The target is a U-box domain-containing protein from Mesangiospermae, possibly a single domain of it.

Target sequence: MEAGIVTALLEILNNKKLGMVDEALSIFLLLASHPSCRSEVGTTSFVEIIVQIIKEGTPKNKECALSVLLELGLNNNSLMVHALGFGLHEHLSDIAKTGTSRAQRKANSLIQLSRKCS

Starting minibinder sequence: MKMIIEFLKSLYKDLDLYDKGELEKLSSEQIYVVEEVLRRMRNAFGMENIQDVIADVKYTIERMEANS

Structure prediction before any mutation:
């Protein structure tokens, strides 16, 4: 069913001109709920793109990316290790200090989760 | 794009059946997926009821179709 669907979502995320970043992030979370797609959602390519959105996205895109990353990372140590490898921690620290209340909570939760993975 | 829209439409149908209480039309796997979707969307985005999730999925289908 689904080897092509994750690739298709990655193409949407890479093509920021479509303006569908939040939709694509939400779709990844929906796919993670399906047992047959779950392992593909945690790929290195997806994780790199989420971290890039956390770095460079609009405030709304950043909040969405934080929410999705946290939900996916709670039970996926490998996903968190990959995110840390792309420089996640520096951006979480900044967001924990200067973000919206919701973004700060998500960033702090991710910081705590990352401590268990390093 | 077409595979994503098909996935979303299938999920929309399952969510709608679940919301209406027509669980006999859903398999155990479909019920599990619906309940997992509801839990994840609540946790990630604060969508406390199934109608919020249905509306979000429908909106996403419409956006995807407009860009196909």
């Amino acid at each position: 069913m689904e080897a092509g669907i994750v690739t298709a979502l990655l193409e949407i995320l890479n093509n920021k001109k479509l303006g569908m970043v939040d939709e694509a992030l939400s779709i990844f979370l929906l796919l993670a709920s399906h047992p047959s797609c779950r392992s593909e959602v945690g790929t290195t390519s997806f994780v790199e793109i989420i971290v890039q959105i956390i770095k460079e996205g609009t405030p709304k895109n950043k909040e969405c990316a934080l929410s999705v990353l946290l939900e996916l990372g709670l039970n996926n140590n490998s996903l968190m290790v990959h995110a840390l490898g792309f420089g996640l921690h520096e951006h979480l620290s900044d967001i924990a200090k200067t973000g919206t209340s919701r973004a700060q909570r998500k960033a702090n939760s991710l910081i705590q989760l990352s401590r268990k993975c390093s | 794009m077409k595979m994503i829209i098909e996935f979303l439409k299938s999920l929309y149908k399952d969510l709608d059946l679940y919301d209406k209480g027509e669980l006999e039309k859903l398999s155990s796997e479909q019920i599990y997926v619906v309940e997992e979707v509801l839990r994840r969307m609540r946790n990630a985005f604060g969508m406390e009821n199934i109608q919020d999730v249905i509306a979000d999925v429908k909106y996403t289908i419409e956006r995807m179709e407009a860009n196909s």

All structures and effects on binding described here are computed predictions, not measurements.

What does D56H, in the binder's third helix, do to the starting design? The modelled interaction gets stronger. Asp56 only grazes the target's Ser26, whereas His56 forms a hydrogen bond with it, and the binder's Phe45 now meets that serine too. The imidazole ring probably reaches the hydroxyl better than the short carboxylate does. This mutant becomes the incumbent, the best design so far and the base for further replacements.

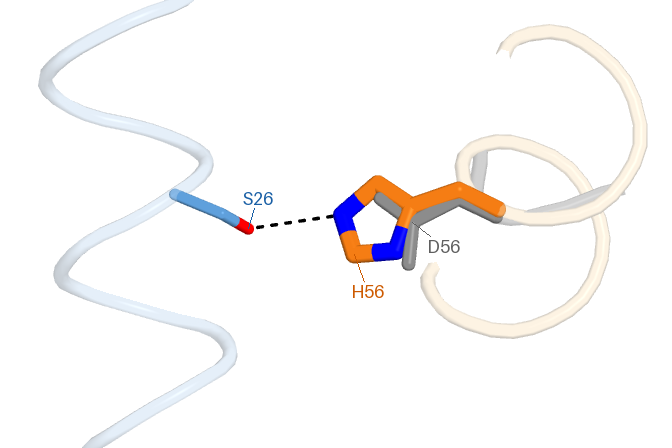
D56H beside the target's Ser26, with the old side chain in gray, the new one in orange and target residues in blue. These views use one predicted model apiece and draw its polar contacts as dashes; only those that persist from model to model count as bonds in the text.

How does L11N+F45H, spanning the first two helices, compare? It makes the modelled interaction far weaker, and the incumbent stays. The binder's Leu11 normally rests on the target's Leu30, and Phe45 on the target's Ser26, Cys64 and Ser67. The mutant cannot be placed reliably on the target. Making two hydrophobic side chains polar plausibly costs nonpolar contact, though their effects cannot be separated.

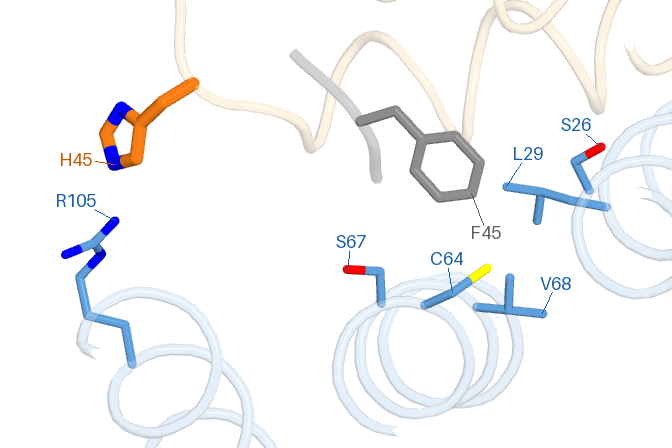
F45H overlaid on the incumbent's pose, near the target's Ser26, Cys64 and Ser67.

What about L8M+F45N, in the same two helices? Again the modelled interaction is much weaker, and the pair is dropped. Binder position 8 shifts from the target's Ile27 to Leu30, while Asn45 only brushes the target's Ser26 and loses Cys64 and Ser67. Both mutants lacking Phe45 fare badly, which suggests that its large nonpolar ring matters, but each carries a second replacement.

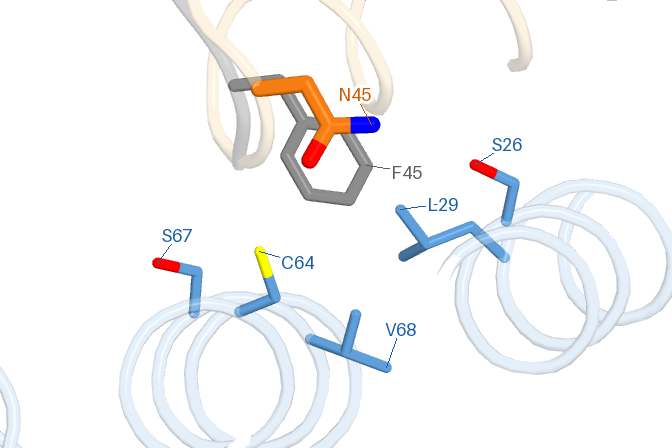
F45N with the target's Ser26, Leu29, Cys64, Ser67 and Val68.

What follows from R40A in the second helix? The modelled interaction is about the same, so Arg40 stays. This arginine lies against the target's Leu29, Ala32, Ser33 and Glu71 and forms a salt bridge with Glu71, but it also sits near the target's positively charged Arg38. Alanine still touches Leu29 and Glu71. Relief from charge repulsion may offset the lost salt bridge.

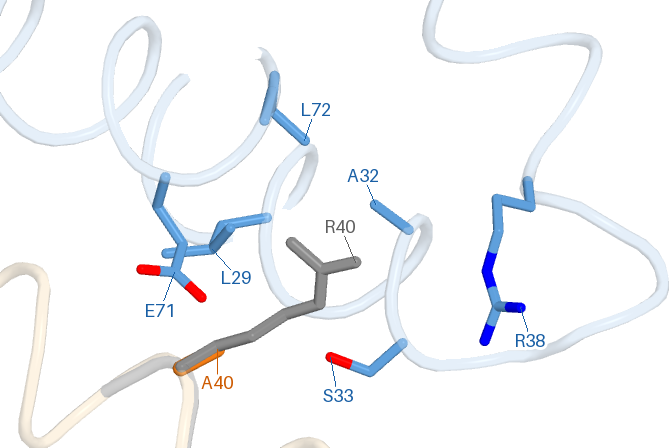
R40A among the target's Leu29, Ala32, Ser33, Arg38 and Glu71.

How does the second helix take M41K+N43Y? The modelled interaction weakens sharply, and neither replacement is kept. In the incumbent, Met41 touches the target's Leu30, while Asn43 makes a hydrogen bond to the target's Glu71 and a backbone hydrogen bond with its Lys106. No dependable pose emerges for the mutant. A charge beside Leu30 could be costly, as could losing asparagine's polar contact.

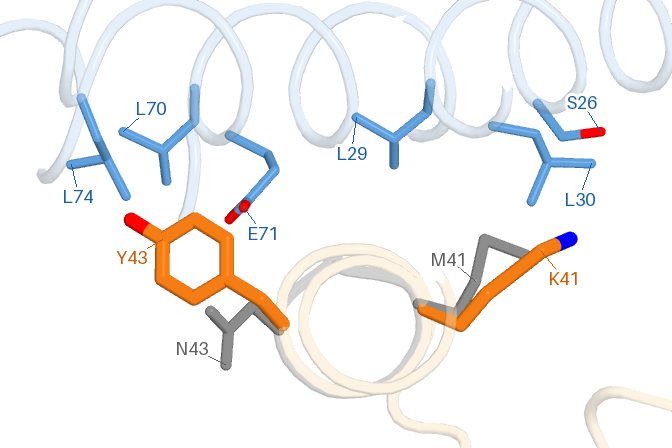
M41K+N43Y overlaid on the incumbent's pose, near the target's Leu29, Leu30, Leu70 and Glu71.

And A44L, a little further along that helix? This mutant is set aside with a far weaker modelled interaction. The binder's Ala44 sits against the target's Ser67 and makes backbone hydrogen bonds with that residue and Lys106. With leucine, the binder's placement becomes uncertain. Such a close approach of the backbone probably leaves little room for more than a methyl group.

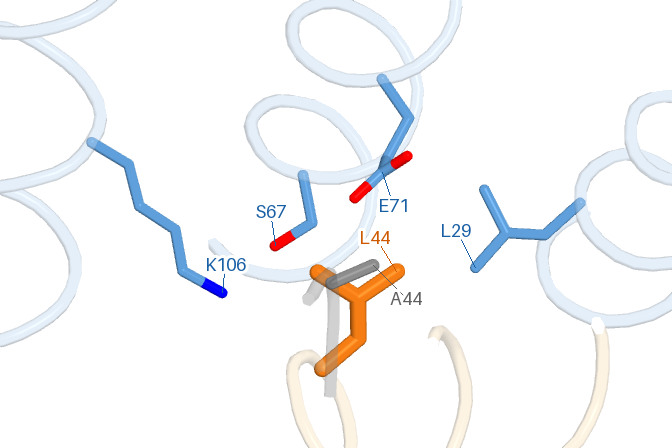
A44L with the target's Leu29, Ser67, Glu71 and Lys106.

What happens next door with N43W? The modelled interaction gets weaker, so Asn43 remains. Tryptophan lies on the target's Leu70 and Glu71 but gives up the hydrogen bonds to Glu71 and Lys106. Other contacts shift: the binder's Phe45 gains the target's Leu25 and Leu29, while its Ala44 no longer rests on Ser67. The added nonpolar contact apparently does not repay what is lost.

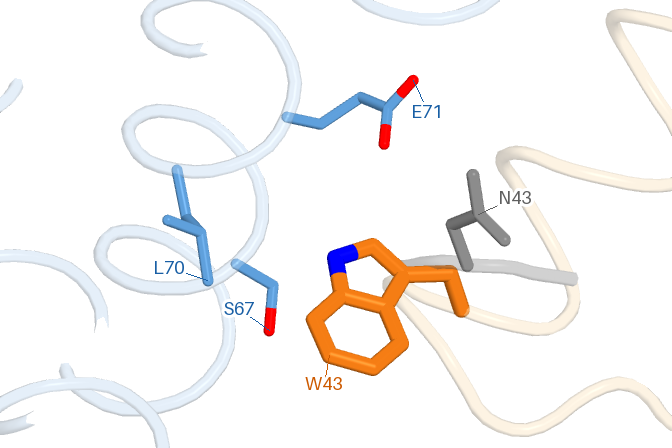
N43W beside the target's Ser67, Leu70 and Glu71.

How does R40F fare? It leaves the modelled interaction much weaker and is not kept. Arginine's contacts, including the salt bridge to the target's Glu71, give way to a complex with no trustworthy pose. Since alanine is tolerated here, losing the charge is an unlikely explanation. More probably, a broad, rigid ring does not fit where a flexible or small side chain does.

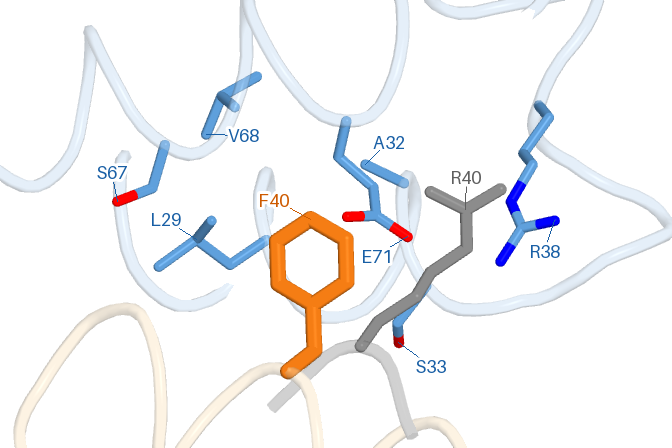
R40F among the target's Leu29, Ala32, Ser33, Arg38 and Glu71.

What does H56Y do in the third helix? The modelled interaction grows stronger. Tyr56 keeps a hydrogen bond to the target's Ser26 and also presses against that residue. From aspartate to histidine to tyrosine, the trend suggests that this site rewards a side chain that offers both a polar group and a broad contact surface. The new incumbent carries Tyr56.

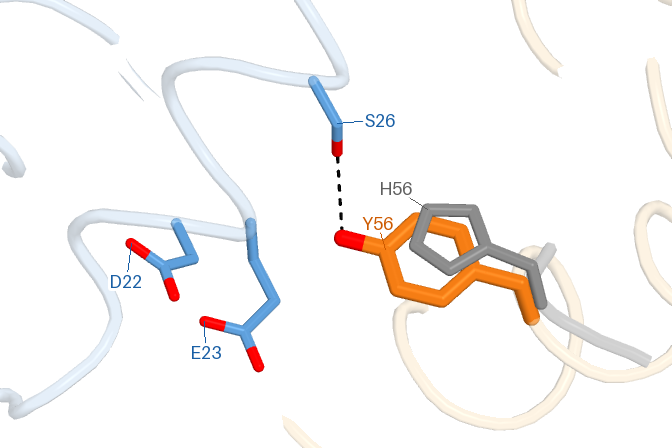
H56Y with the target's Asp22, Glu23 and Ser26.

What is the effect of V33L in the second helix? The modelled interaction becomes far weaker, and valine stays. Both side chains touch the target's Ser33 and His34, although the binder's Phe7 loses its own contact with His34 in the mutant. Leucine's shape may disturb this corner, but the contacts do not really explain so large a loss.

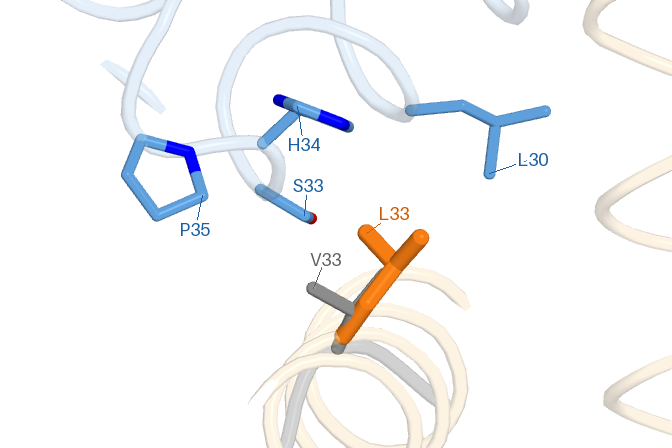
V33L near the target's Leu30, Ser33, His34 and Pro35.

How about E36P, one helical turn later? A much weaker modelled interaction rules it out. The binder's Glu36 leans on the target's Ser33, which proline scarcely reaches, and the salt bridge from the binder's Arg39 to the target's Glu71 disappears. Proline lacks the backbone amide hydrogen that a helix relies on, so it probably distorts this stretch of the interface.

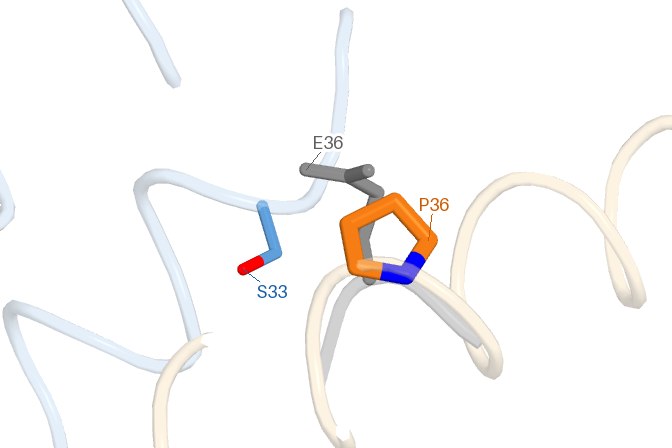
E36P beside the target's Ser33.

Where does D14N, in the first helix, leave the design? The modelled interaction is essentially unchanged, and the incumbent stands. Neither aspartate nor asparagine makes lasting contact with the target here, which is presumably why removing the charge matters so little.

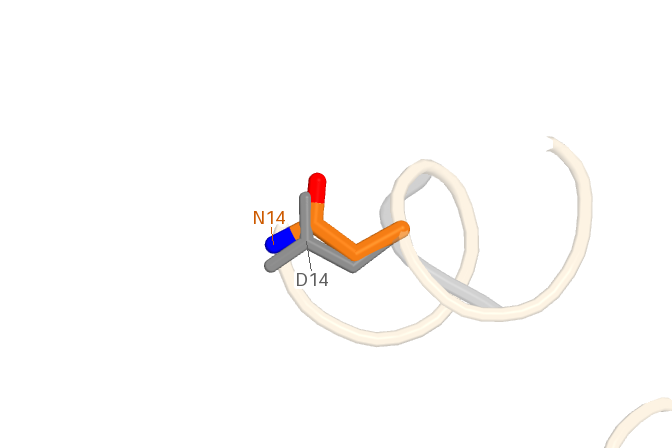
D14N, with no target residue near enough to be drawn.

What comes of I4F, near the start of that helix? The modelled interaction gets far weaker, so Ile4 is retained. It nestles among the target's Ala8, Leu9 and Ile27, whereas the phenylalanine mutant finds no convincing position on the target. Both residues are hydrophobic, so this patch seems to select for size and shape as well.

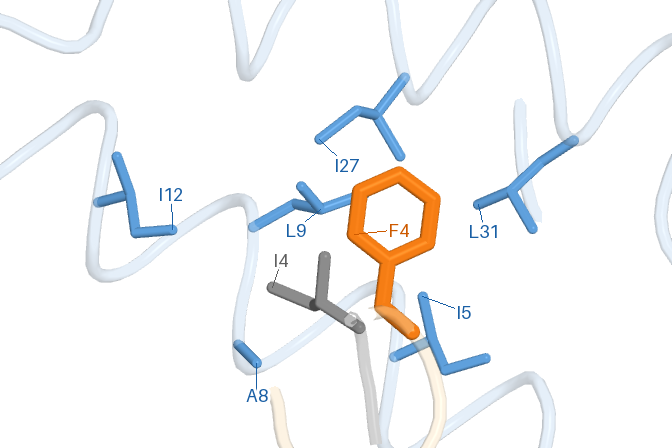
I4F overlaid on the incumbent's pose, near the target's Ile5, Ala8, Leu9 and Ile27.

What does V33I+T60L do across the second and third helices? It strengthens the modelled interaction, and both replacements enter the incumbent. Ile33 keeps the target's His34 but leaves Ser33, and Leu60 keeps the target's Glu23 but leaves Ile27. The binder's Met3 also gains contact with the target's Ile5. These contacts do not clearly explain the gain, and neither replacement can be credited alone. Isoleucine shares valine's branching next to the backbone, which may be why position 33 accommodates it here but not leucine.

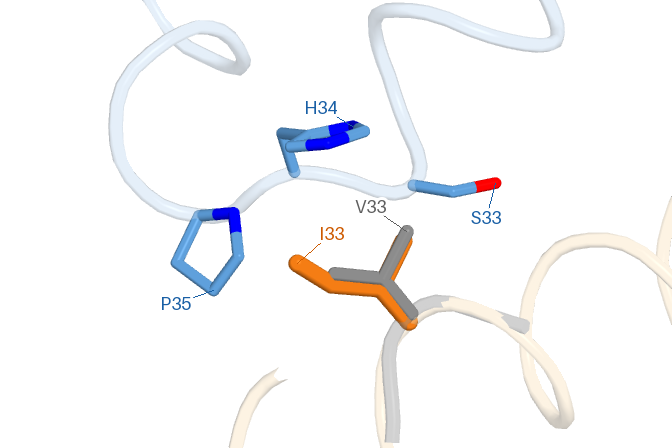
V33I with the target's Ser33, His34 and Pro35.

How does the second helix respond to R39K? The modelled interaction holds about level, and Arg39 stays. Lysine loses arginine's salt bridge to the target's Glu71 and finds no stable partner. That bridge may be dispensable because the binder's Arg40 and Asn43 also engage Glu71, with Asn43 making additional contact in this mutant.

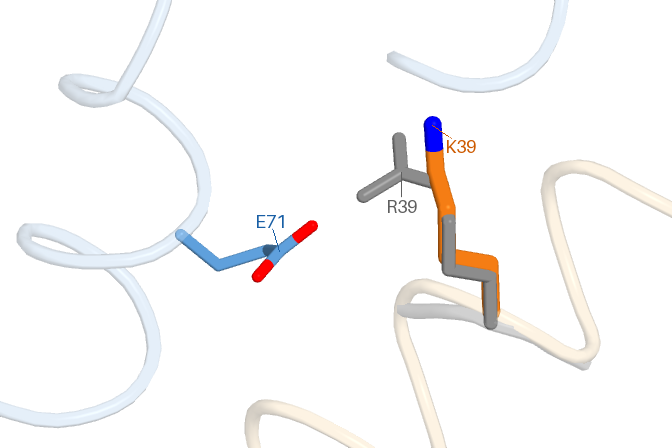
R39K beside the target's Glu71.

And the same exchange in the third helix, R63K? There is no appreciable change in the modelled interaction, so it is not adopted. The binder's Arg63 makes a hydrogen bond to the backbone of the target's Gly19, touches Met20 and forms a salt bridge with Glu23. Lysine simply lies against Met20 and Glu23, suggesting that those polar bonds add little net benefit.

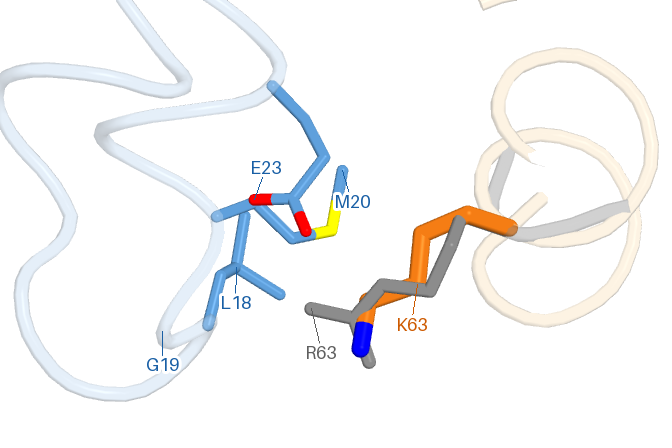
R63K with the target's Leu18, Gly19, Met20 and Glu23.

What happens with M3F in the first helix? The modelled interaction stays much as it is, and the incumbent keeps Met3. Phenylalanine preserves contact with the target's Gly4 and Ile5 and adds the target's Met1, while the binder's Tyr32 gains a hydrogen bond to the target's Arg38. Touching a chain end, which is often mobile, may be worth little.

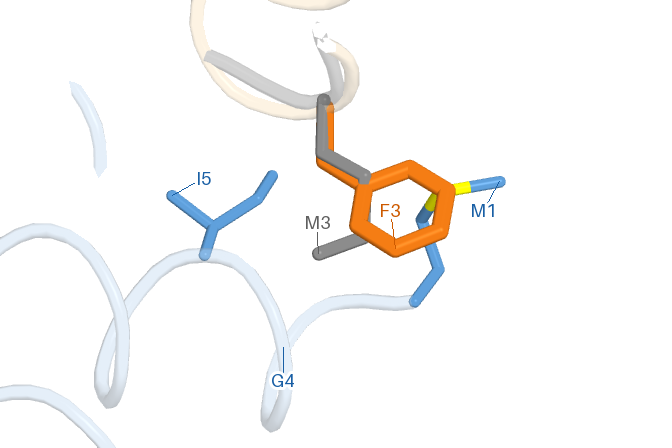
M3F near the target's Met1, Gly4 and Ile5.

How does S28K+R63K compare with the incumbent? The modelled interaction is again about equal, and the pair is left out. Binder position 28, in the second helix, has no persistent target contact as serine or lysine. Lys63 once more rests on the target's Met20 and Glu23 without arginine's polar bonds, consistent with its neutral effect alone.

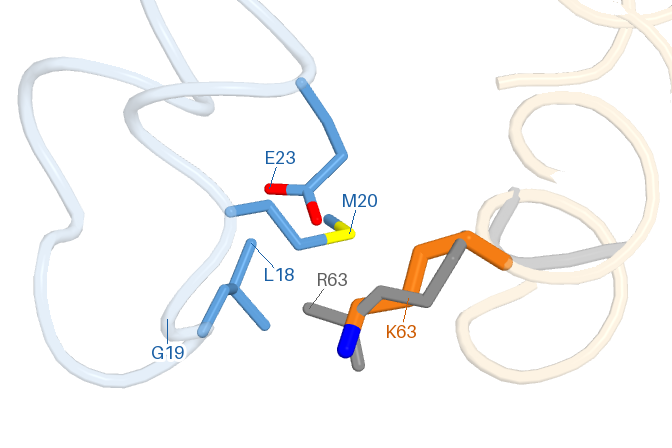
R63K in the double mutant, with the target's Leu18, Gly19, Met20 and Glu23.

The best design overall carries V33I+D56Y+T60L relative to the start. Its modelled interaction is far stronger than the starting design's, and its interface is predicted with confidence.

Final sequence: MKMIIEFLKSLYKDLDLYDKGELEKLSSEQIYIVEEVLRRMRNAFGMENIQDVIAYVKYLIERMEANS

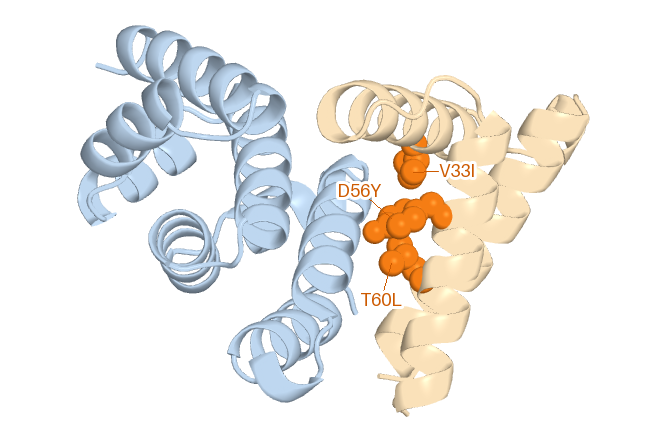
The whole final complex, with the target in pale blue, the binder in pale orange and side chains that differ from the start as orange spheres.

Against this target, the predictions favor a closely fitted hydrophobic face. The binder's Ile4, Phe7, Leu8, Leu11, Val37 and Met41 cover the target's nonpolar surface around Ile5, Leu9, Ile27 and Leu30, while Phe45 meets the target's Cys64 and Val68. Of these, only Ile4 is tested alone. At binder position 56, the predictions prefer an aromatic side chain that can hydrogen bond to the target's Ser26, with tyrosine the best tried. They also favor a small residue at 44, hydrogen-bonding asparagine at 43, and isoleucine at 33 together with leucine at 60.

Binder positions 3, 14, 28, 39 and 63 tolerate the replacements tried, and the salt bridges from 39, 40 and 63 each appear dispensable on their own. The predictions argue against phenylalanine at 4 or 40, leucine at 33 or 44, tryptophan at 43 and proline at 36. Judging from the double mutants, polar or charged residues in the hydrophobic face are also best avoided.